Edits to an antibody Fv against a bacterial multi-ubiquitin domain-containing protein

The target is the multi-ubiquitin domain-containing protein from Domibacillus epiphyticus.
Target sequence: MITLTKNKDLNLTVVNIEEHSKEGKPVPKHNVNYKFRVDKIMVVSETRFLTGRNILIKAGLVPPDNYRLDMKLKGGSTRKIELDEEVDFATPGLERFLTLPLDQTEGTCNGTIA
Starting antibody, heavy and light chains, each numbered sequentially: VH: EVQLVESGGGLIQPGGSLRLSCAASGFIFVGDWRSWVRQAPGKGLEWVSVITDDGETYYADSVKGRFTISRDNSKNTLYLQMSSLRAEDTAVYYCARNHMSIILYWGQGTMVTVSS VL: DIQMTQSPFTLSASVGDRVTITCRASQSIDEDLNWYQQKPGKAPKLLIYAAILLASGVPSRFSGSESGTDFTLTISSLQPEDFATYYCQQDGSYPHTFGQGTKVEIK

Folding the sequences together gives this model.
Amino acid sequence: MITLTKNKDLNLTVVNIEEHSKEGKPVPKHNVNYKFRVDKIMVVSETRFLTGRNILIKAGLVPPDNYRLDMKLKGGSTRKIELDEEVDFATPGLERFLTLPLDQTEGTCNGTIA
Amino acid sequence: EVQLVESGGGLIQPGGSLRLSCAASGFIFVGDWRSWVRQAPGKGLEWVSVITDDGETYYADSVKGRFTISRDNSKNTLYLQMSSLRAEDTAVYYCARNHMSIILYWGQGTMVTVSS
Amino acid sequence: DIQMTQSPFTLSASVGDRVTITCRASQSIDEDLNWYQQKPGKAPKLLIYAAILLASGVPSRFSGSESGTDFTLTISSLQPEDFATYYCQQDGSYPHTFGQGTKVEIK
């Protein structure tokens, strides 16, 4: 049983996306783990890309279909992230993520079947 | 629609005790915190207490040690046990349903009057 | 405790006016600020969370902004249904204090 991948994971730098964006530093595109906030929850991604669905799952917001997700960019603008949309953690100016539960009549089993 | 229905308010003498209840509709979700907020007649809103989805509790200084927030998830019901009541506790008490710290839904309120 | 200082306490405005309400935190709270609307005899309703995001179903004439510890609620064109009392609330630090409220009255 070979475990070489596990050793690489233990040595990777963790980059705080929000700190980098506020300091005007680019977020590395390779060989790092990505730390970010979803609401007040600290999350670490071992991959540069996650879907909105997987961001919510990593934050423990399950089922992800019950939540809306927005990203906040440097300068105060926000953008809604769809559940199947991929997010690049190296996006310039990306600071954090914010959520709100969907209306229980809209964001539950009935509203997502298409 | 999410509904919150408070009960248990009324007239009580200073030093007395009272238990408020709040029945909620719908399912319980991750980050489903519950709060009590009060409003004295003609006054603004005052945050009273919150209970998190994992059972941590926090209180305003004005009620700490006298009030206890609790929840029964099997009944989807929130409680506020009030003791050592004072005239300044007179208010409408709103039950609230949160997304974490954000208050999303409010009940209609139940009136608590503390008077001799 | 973080104090939230809201101004003005009361304002009179006409339908169609641009209305601005200010809330100042006594210390940094990031964007952890919510706005609520309360009509007489009714429970409050969430308008804005995280200083700038509109809650579901809130009309686009409402907007929020932040600058340091100063936060603003703006109604771009006041409608008859907007006459109410507005509260800010910080949720960055316990206790989650409210501002004193701003009553918006018809002129």
The structures and the outcomes described here were all computed; nothing has been checked at the bench.

The first candidate carried a single edit, light D30T. Light D30, in CDR-L1, formed a salt bridge with the target's R37. Due to D30T, the interaction was predicted to be essentially undisturbed, and the baseline stayed as it was. The threonine only grazed the target's R37 and R96, and the modelled pose shifted. An uncharged side chain cannot pair with arginine, so the likely inference is that this salt bridge contributed little on balance.

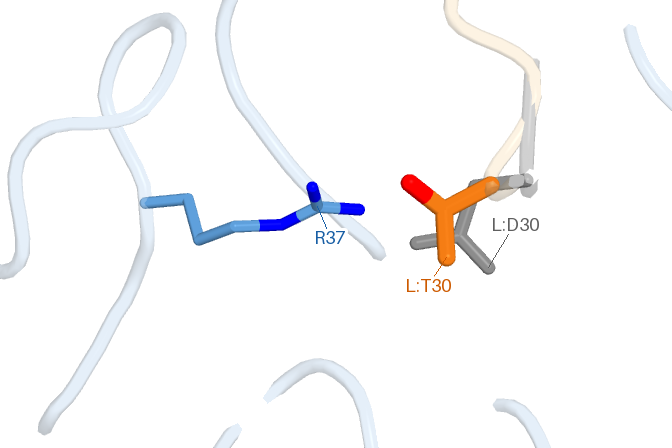
Close-up of light D30T, with the old side chain in gray, the new one in orange and the target's R37 in blue. Throughout, dashed lines are the polar contacts of just the one model drawn; the text follows the consensus of the predictions, so the two can differ.

The next candidate combined heavy L104P + heavy Y105D + light D32H + light L53I. Heavy L104, in CDR-H3, packed against the target's L100 and P101, while its neighbor Y105 lightly touched D103. Light D32, in CDR-L1, skimmed K40 and R96, and light L53, in CDR-L2, packed on T78 and L98. Together, these edits were predicted to weaken binding severely, so the baseline was kept. The model could not place the new side chains reliably, so there are no new contacts to read. One plausible contributor is heavy D105, which would bring a negative charge near the target's own D103, but the four edits cannot be separated.

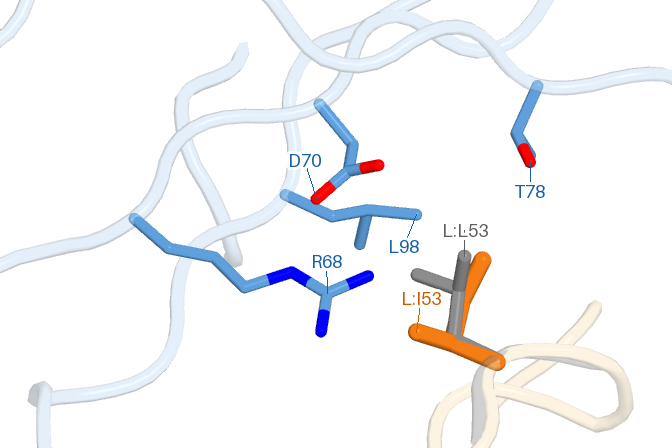
Close-up of light L53I, laid onto the earlier design's pose, with the target's R68, D70, T78 and L98.

Another candidate brought heavy S101N + light L54Y + light A55P + light D91P. Heavy S101, in CDR-H3, brushed the target's K40; in CDR-L2, light L54 brushed R68 and light A55 brushed L100. Light D91, in CDR-L3, made a hydrogen bond to K40 through its backbone. Once the four edits were introduced, the interaction was expected to persist about unaltered, and the baseline did not change. Light P91 lost its hold on K40, but light D32 picked up a salt bridge with that same lysine, and light Y54 made a backbone hydrogen bond to R68. Heavy H99 stopped packing on Y67. The new charge pair may have made up for the lost hydrogen bond.

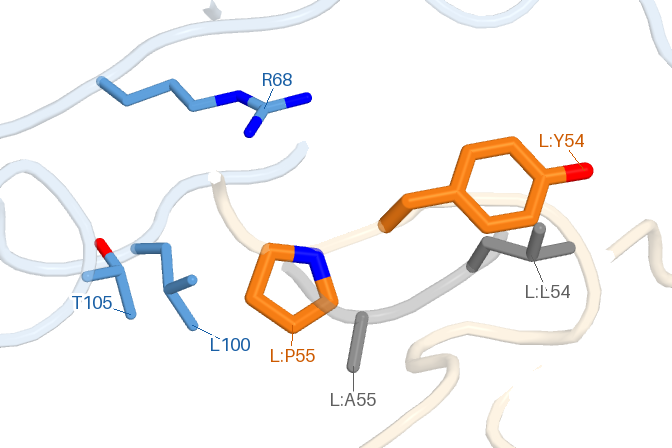
Close-up of light A55P and light L54Y, with the target's R68, L100 and T105.

The following candidate held heavy F27T + heavy H99V + heavy L104I + light G92Q. Heavy F27, in CDR-H1, packed on the target's Q104 and reached it with a backbone hydrogen bond. Heavy H99, in CDR-H3, hydrogen-bonded to D39 and T99 and packed on Y67, L100 and P101. Heavy L104 covered L100 and P101, and light G92, in CDR-L3, just met K40. Due to these edits, the interaction was predicted to be badly undermined, and the baseline was retained. No trustworthy placement emerged for the new residues. Valine's side chain cannot form hydrogen bonds, so the loss of histidine's bonds to D39 and T99 is a reasonable suspect, though not an isolated one.

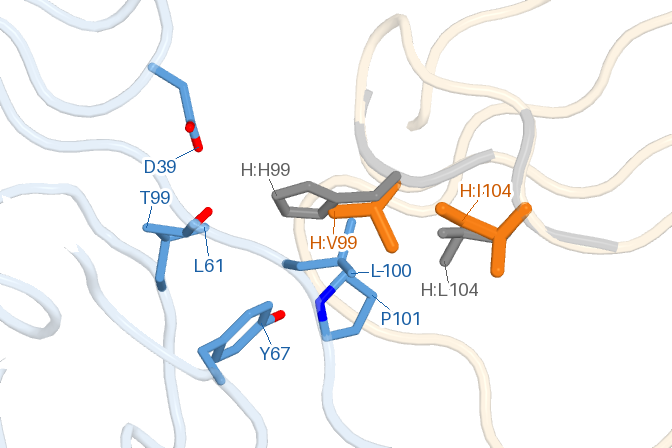
Close-up of heavy H99V and heavy L104I, laid onto the earlier design's pose, with the target's D39, L61, Y67, T99, L100 and P101.

Heavy G31Y was then tried alone. Heavy G31, in CDR-H1, had no lasting contact with the target. G31Y was predicted to improve binding, and the edited design became the new baseline. The tyrosine packed on the target's I41 and L61, and its side chain hydrogen-bonded to the backbone of A59. The pose shifted, and heavy V30 gave up its packing on L61. Glycine has no side chain to offer, so the gain probably comes from a large aromatic group covering greasy target residues.

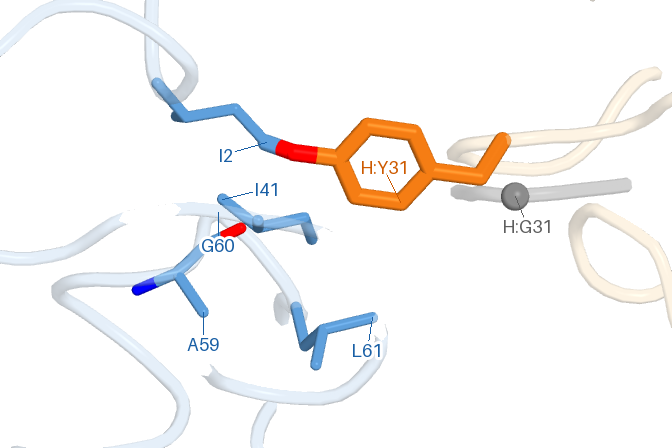
Close-up of heavy G31Y, with the target's I2, I41, A59, G60 and L61.

On that baseline came heavy H99E + heavy S101R + light L54I + light S56W. Heavy H99 still bonded to the target's D39 and T99 and packed on Y67, L100 and P101, and heavy S101 now hydrogen-bonded to K40. In CDR-L2, light L54 held R68 through its backbone and light S56 packed on D103. Once these edits were introduced, the interaction was predicted to weaken drastically, so the G31Y design remained the baseline. The new side chains had no dependable position in the model. Charge offers a likely part of the reason: E99 would face D39, and R101 would face K40, like against like in both cases.

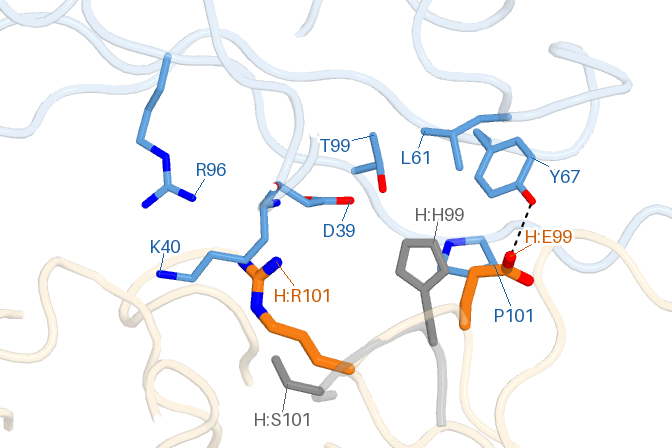
Close-up of heavy H99E and heavy S101R, with the target's D39, K40, L61, Y67, R96, T99 and P101.

A further candidate joined heavy H99L + heavy I102W + light D32W + light L53Q. Heavy H99 had the contacts just described, and heavy I102, also in CDR-H3, packed on the target's L100. Light D32 formed a salt bridge with R96, and light L53 packed on D70, T78 and L98. Due to the four edits, the interaction was expected to be heavily undermined, and the baseline stood. Again the model gave no reliable view of the replacements. Leucine cannot replace histidine's hydrogen bonds, nor can tryptophan replace aspartate's charge, and these losses may have added up.

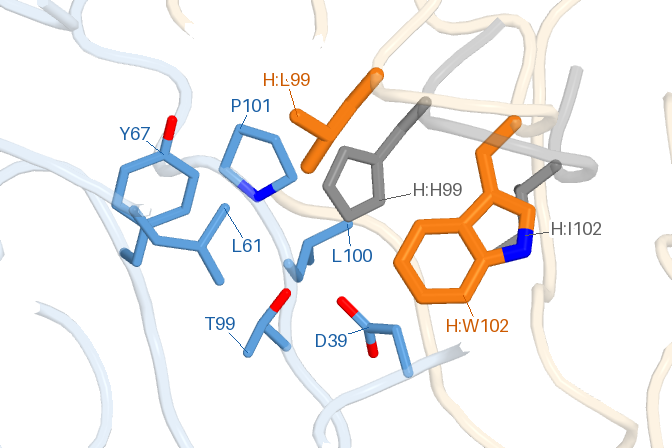
Close-up of heavy H99L and heavy I102W, with the target's D39, L61, Y67, T99, L100 and P101.

The candidate after that paired heavy S101G + light L53Y. The serine hydrogen-bonded to the target's K40, and the leucine packed on D70, T78 and L98. The pair was predicted to weaken binding greatly, leaving the baseline in place. Light Y53 still packed on the same three residues, while heavy G101 held nothing. The pose moved: heavy V30 gained packing on L61 and Y67, and heavy Y105 a hydrogen bond to D103, but heavy H99 lost Y67, heavy I102 lost L100 and light E31 lost its packing on R96. Tyrosine's extra bulk may have pushed neighboring contacts out of place, although the serine edit could also have contributed.

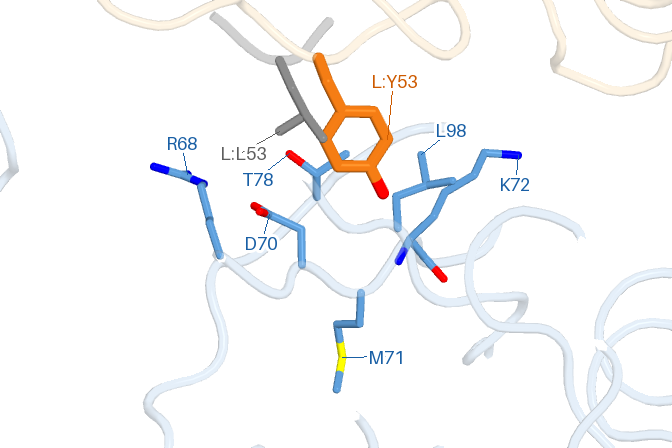
Close-up of light L53Y, with the target's R68, D70, M71, K72, T78 and L98.

Next came heavy Y31T + light D32Q + light L53R + light S56A. Heavy Y31 packed on the target's I41 and L61 and bonded to the backbone of A59. Light D32 paired with R96, light L53 packed on D70, T78 and L98, and light S56 packed on D103. Once these edits were in, the interaction was predicted to weaken by a wide margin, and the baseline was unchanged. The model did not settle on where the new residues go. Threonine is much smaller than tyrosine and would cover I41 and L61 poorly, which may explain part of the loss; the other three edits are not ruled out.

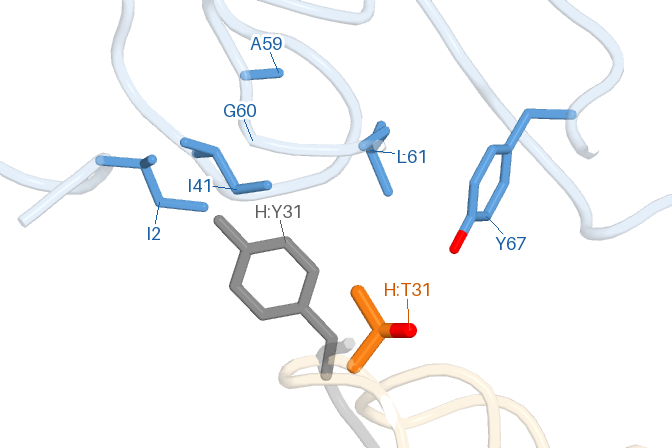
Close-up of heavy Y31T, laid onto the earlier design's pose, with the target's I2, I41, A59, G60, L61 and Y67.

Heavy D53H + light L53M followed. Heavy D53, in CDR-H2, had no steady contact with the target, whereas light L53 packed on D70, T78 and L98. Due to this pair, the interaction was predicted to be strongly reinforced, and the double edit was carried forward as the new baseline. Light M53 kept all three of leucine's contacts, and heavy H53 still touched nothing steadily. The pose shifted, with light I52 now packing on K72 and G76, while heavy I102 lost L100 and light E31 lost its packing on R96 and came near the like-charged E95. These contacts do not account for so large a gain, nor do they show which edit mattered.

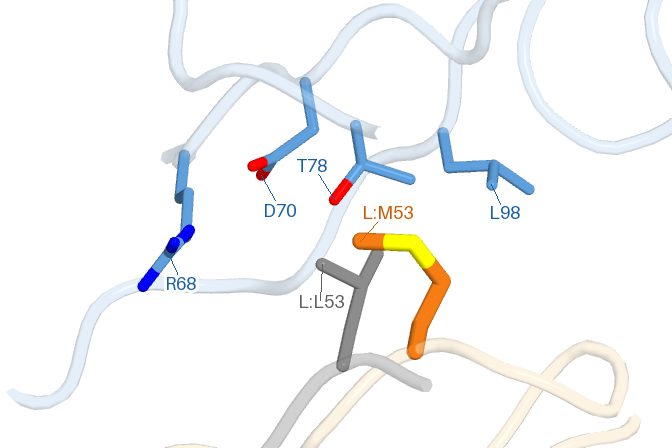
Close-up of light L53M, with the target's R68, D70, T78 and L98.

On the updated baseline, heavy I28T + heavy V30A + heavy D32E + light G92H were combined. Heavy V30 only lightly met the target's G60, V62 and Y67, and light G92 lightly met K40; heavy I28 and D32, both in CDR-H1, had no steady contact. The set was predicted to improve binding, and all four edits joined the baseline. Heavy A30 packed on L61 and made a backbone hydrogen bond to Y67, and heavy Y31 added packing on G60, while light I52 lost G76. The other three positions looked much as before. The smaller alanine may have let this part of CDR-H1 settle better, but no candidate tested it alone.

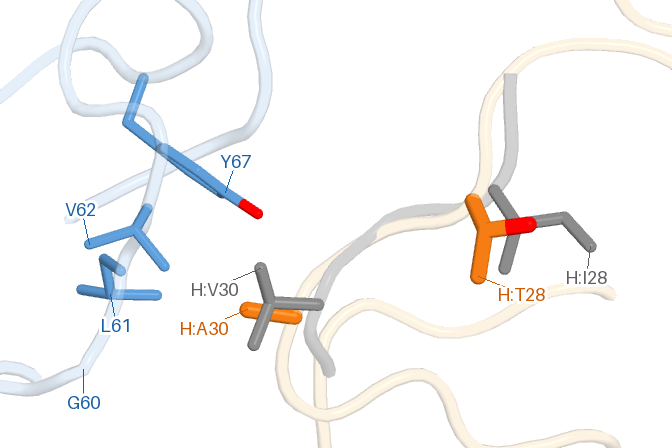
Close-up of heavy V30A and heavy I28T, with the target's G60, L61, V62 and Y67.

Another set was heavy F27L + heavy M100L + light L54F + light S56T. Heavy F27 packed on the target's Q104, heavy M100 packed on D39 and I41, light L54 held R68 by its backbone, and light S56 brushed R68, L100 and E106. Once these edits were introduced, the interaction was predicted to persist nearly unaltered, so the baseline stayed. Heavy L27 lost its contact, and heavy H99 lost its bond to the backbone of T99. Heavy L100 and light F54 kept their predecessors' contacts, and light T56 packed on D103. Leucine and methionine are both greasy and similar in size, which probably explains why position 100 looked the same.

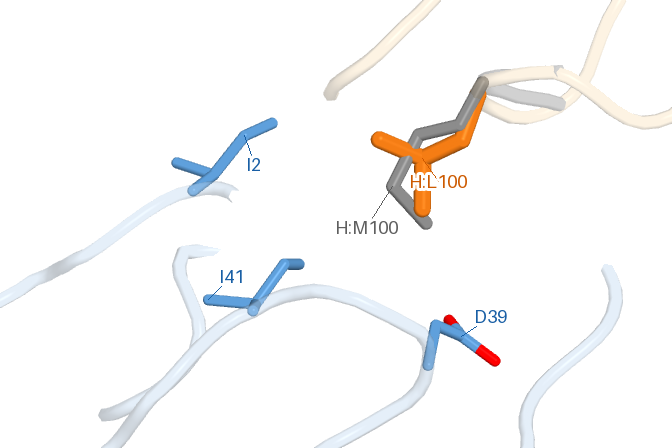
Close-up of heavy M100L, with the target's I2, D39 and I41.

Heavy F27Y + heavy S101G + light E31D + light L54I came next. Heavy F27 packed on the target's Q104, and heavy S101 barely met K40. Light E31 packed on K72 and formed salt bridges with K72 and R96, though close to E95, and light L54 kept its backbone bond to R68. Due to these edits, the interaction was predicted to be largely undisturbed, and the baseline held. Heavy Y27 packed on N66 and Q104 and hydrogen-bonded to the backbone of L102. Light D31 kept both salt bridges, and light I54 kept the bond to R68. Against that, heavy H99 lost Y67 and light D32 lost a salt bridge with K40. Gains and losses may roughly have cancelled.

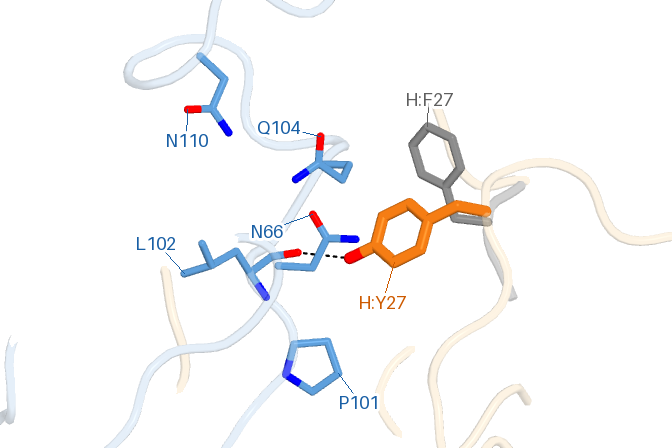
Close-up of heavy F27Y, with the target's N66, P101, L102, Q104 and N110.

A different set tested heavy S101G + heavy L104R + light D30E + light Y49D. Heavy L104 packed on the target's L100 and P101, light D30 paired with R37, and light Y49, a framework residue, packed on L100; heavy S101 again barely met K40. Together they were predicted to weaken binding sharply, and the baseline remained. Heavy R104 kept L100 and gained a salt bridge with D103 and a hydrogen bond to the backbone of P101, and light E30 kept R37. However, light D49 merely skimmed T99 and L100, and heavy H99 lost both Y67 and the backbone of T99. The new polar contacts probably did not repay the greasy packing given up.

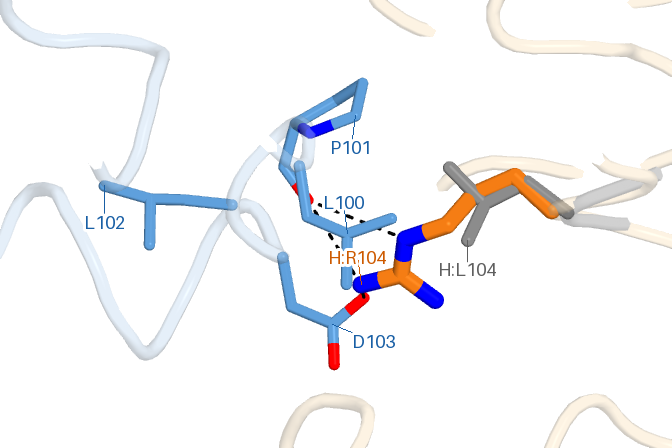
Close-up of heavy L104R, with the target's L100, P101, L102 and D103.

Light Y49K was tested alone, at the position where tyrosine packed on the target's L100. Once Y49K was introduced, the interaction was predicted to persist about as before, and the baseline was not replaced. The lysine still packed on L100, formed a salt bridge with D39 and hydrogen-bonded to the backbone of T99. Nearby, heavy L104 lost L100 and light M53 exchanged T78 for R68. The opposite charges of lysine and D39 likely helped offset the lost aromatic ring.

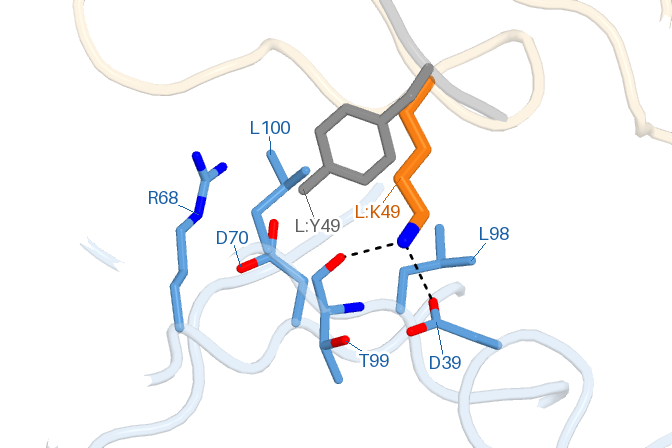
Close-up of light Y49K, with the target's D39, R68, D70, L98, T99 and L100.

The best design overall therefore carries heavy G31Y, I28T, V30A, D32E and D53H with light L53M and G92H, and it is predicted to bind far better than the starting antibody.
Final heavy and light chains: VH: EVQLVESGGGLIQPGGSLRLSCAASGFTFAYEWRSWVRQAPGKGLEWVSVITHDGETYYADSVKGRFTISRDNSKNTLYLQMSSLRAEDTAVYYCARNHMSIILYWGQGTMVTVSS VL: DIQMTQSPFTLSASVGDRVTITCRASQSIDEDLNWYQQKPGKAPKLLIYAAIMLASGVPSRFSGSESGTDFTLTISSLQPEDFATYYCQQDHSYPHTFGQGTKVEIK

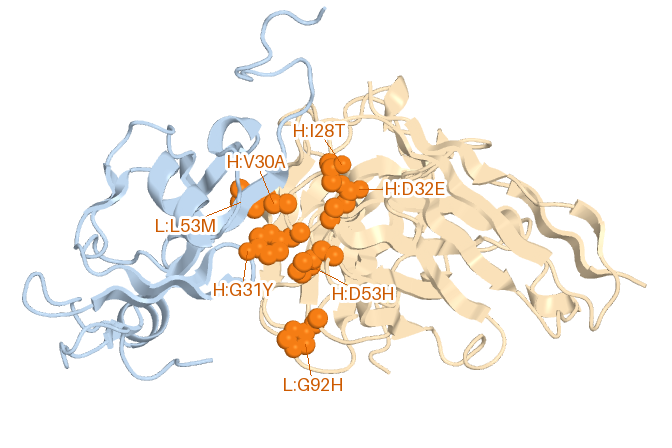
The whole final complex, target in pale blue and binder in pale orange, with the side chains that differ from the start as orange spheres.

Taken together, the predictions favor a binder that covers the target's greasy residues and places a few polar groups precisely. The clearest lesson is at heavy 31, where tyrosine alone brought a gain by covering I41 and L61. Heavy 30 appears to suit a small alanine, though that edit came with three others. At heavy 99, histidine looks worth keeping for D39 and T99: valine, glutamate and leucine all appeared in much weaker candidates, always alongside other edits. Heavy 104 seems to want leucine against L100 and P101, since proline, isoleucine and arginine fared badly in similarly mixed company.

On the light chain, position 53 favors a flexible, greasy side chain over D70, T78 and L98. Methionine came with the largest gain, while isoleucine, glutamine, tyrosine and arginine all sat in much weaker sets. An acid at light 31 suits K72 and R96, and aspartate served about as well as glutamate. Other positions look forgiving: light 30 managed without its charge, light 49 accepted lysine, heavy 100 accepted leucine, and light 54 works through its backbone, so several side chains fit. The main things to avoid are negative charge facing D39 or D103, positive charge facing K40, and trading greasy packing near L100 and P101 for polar contacts.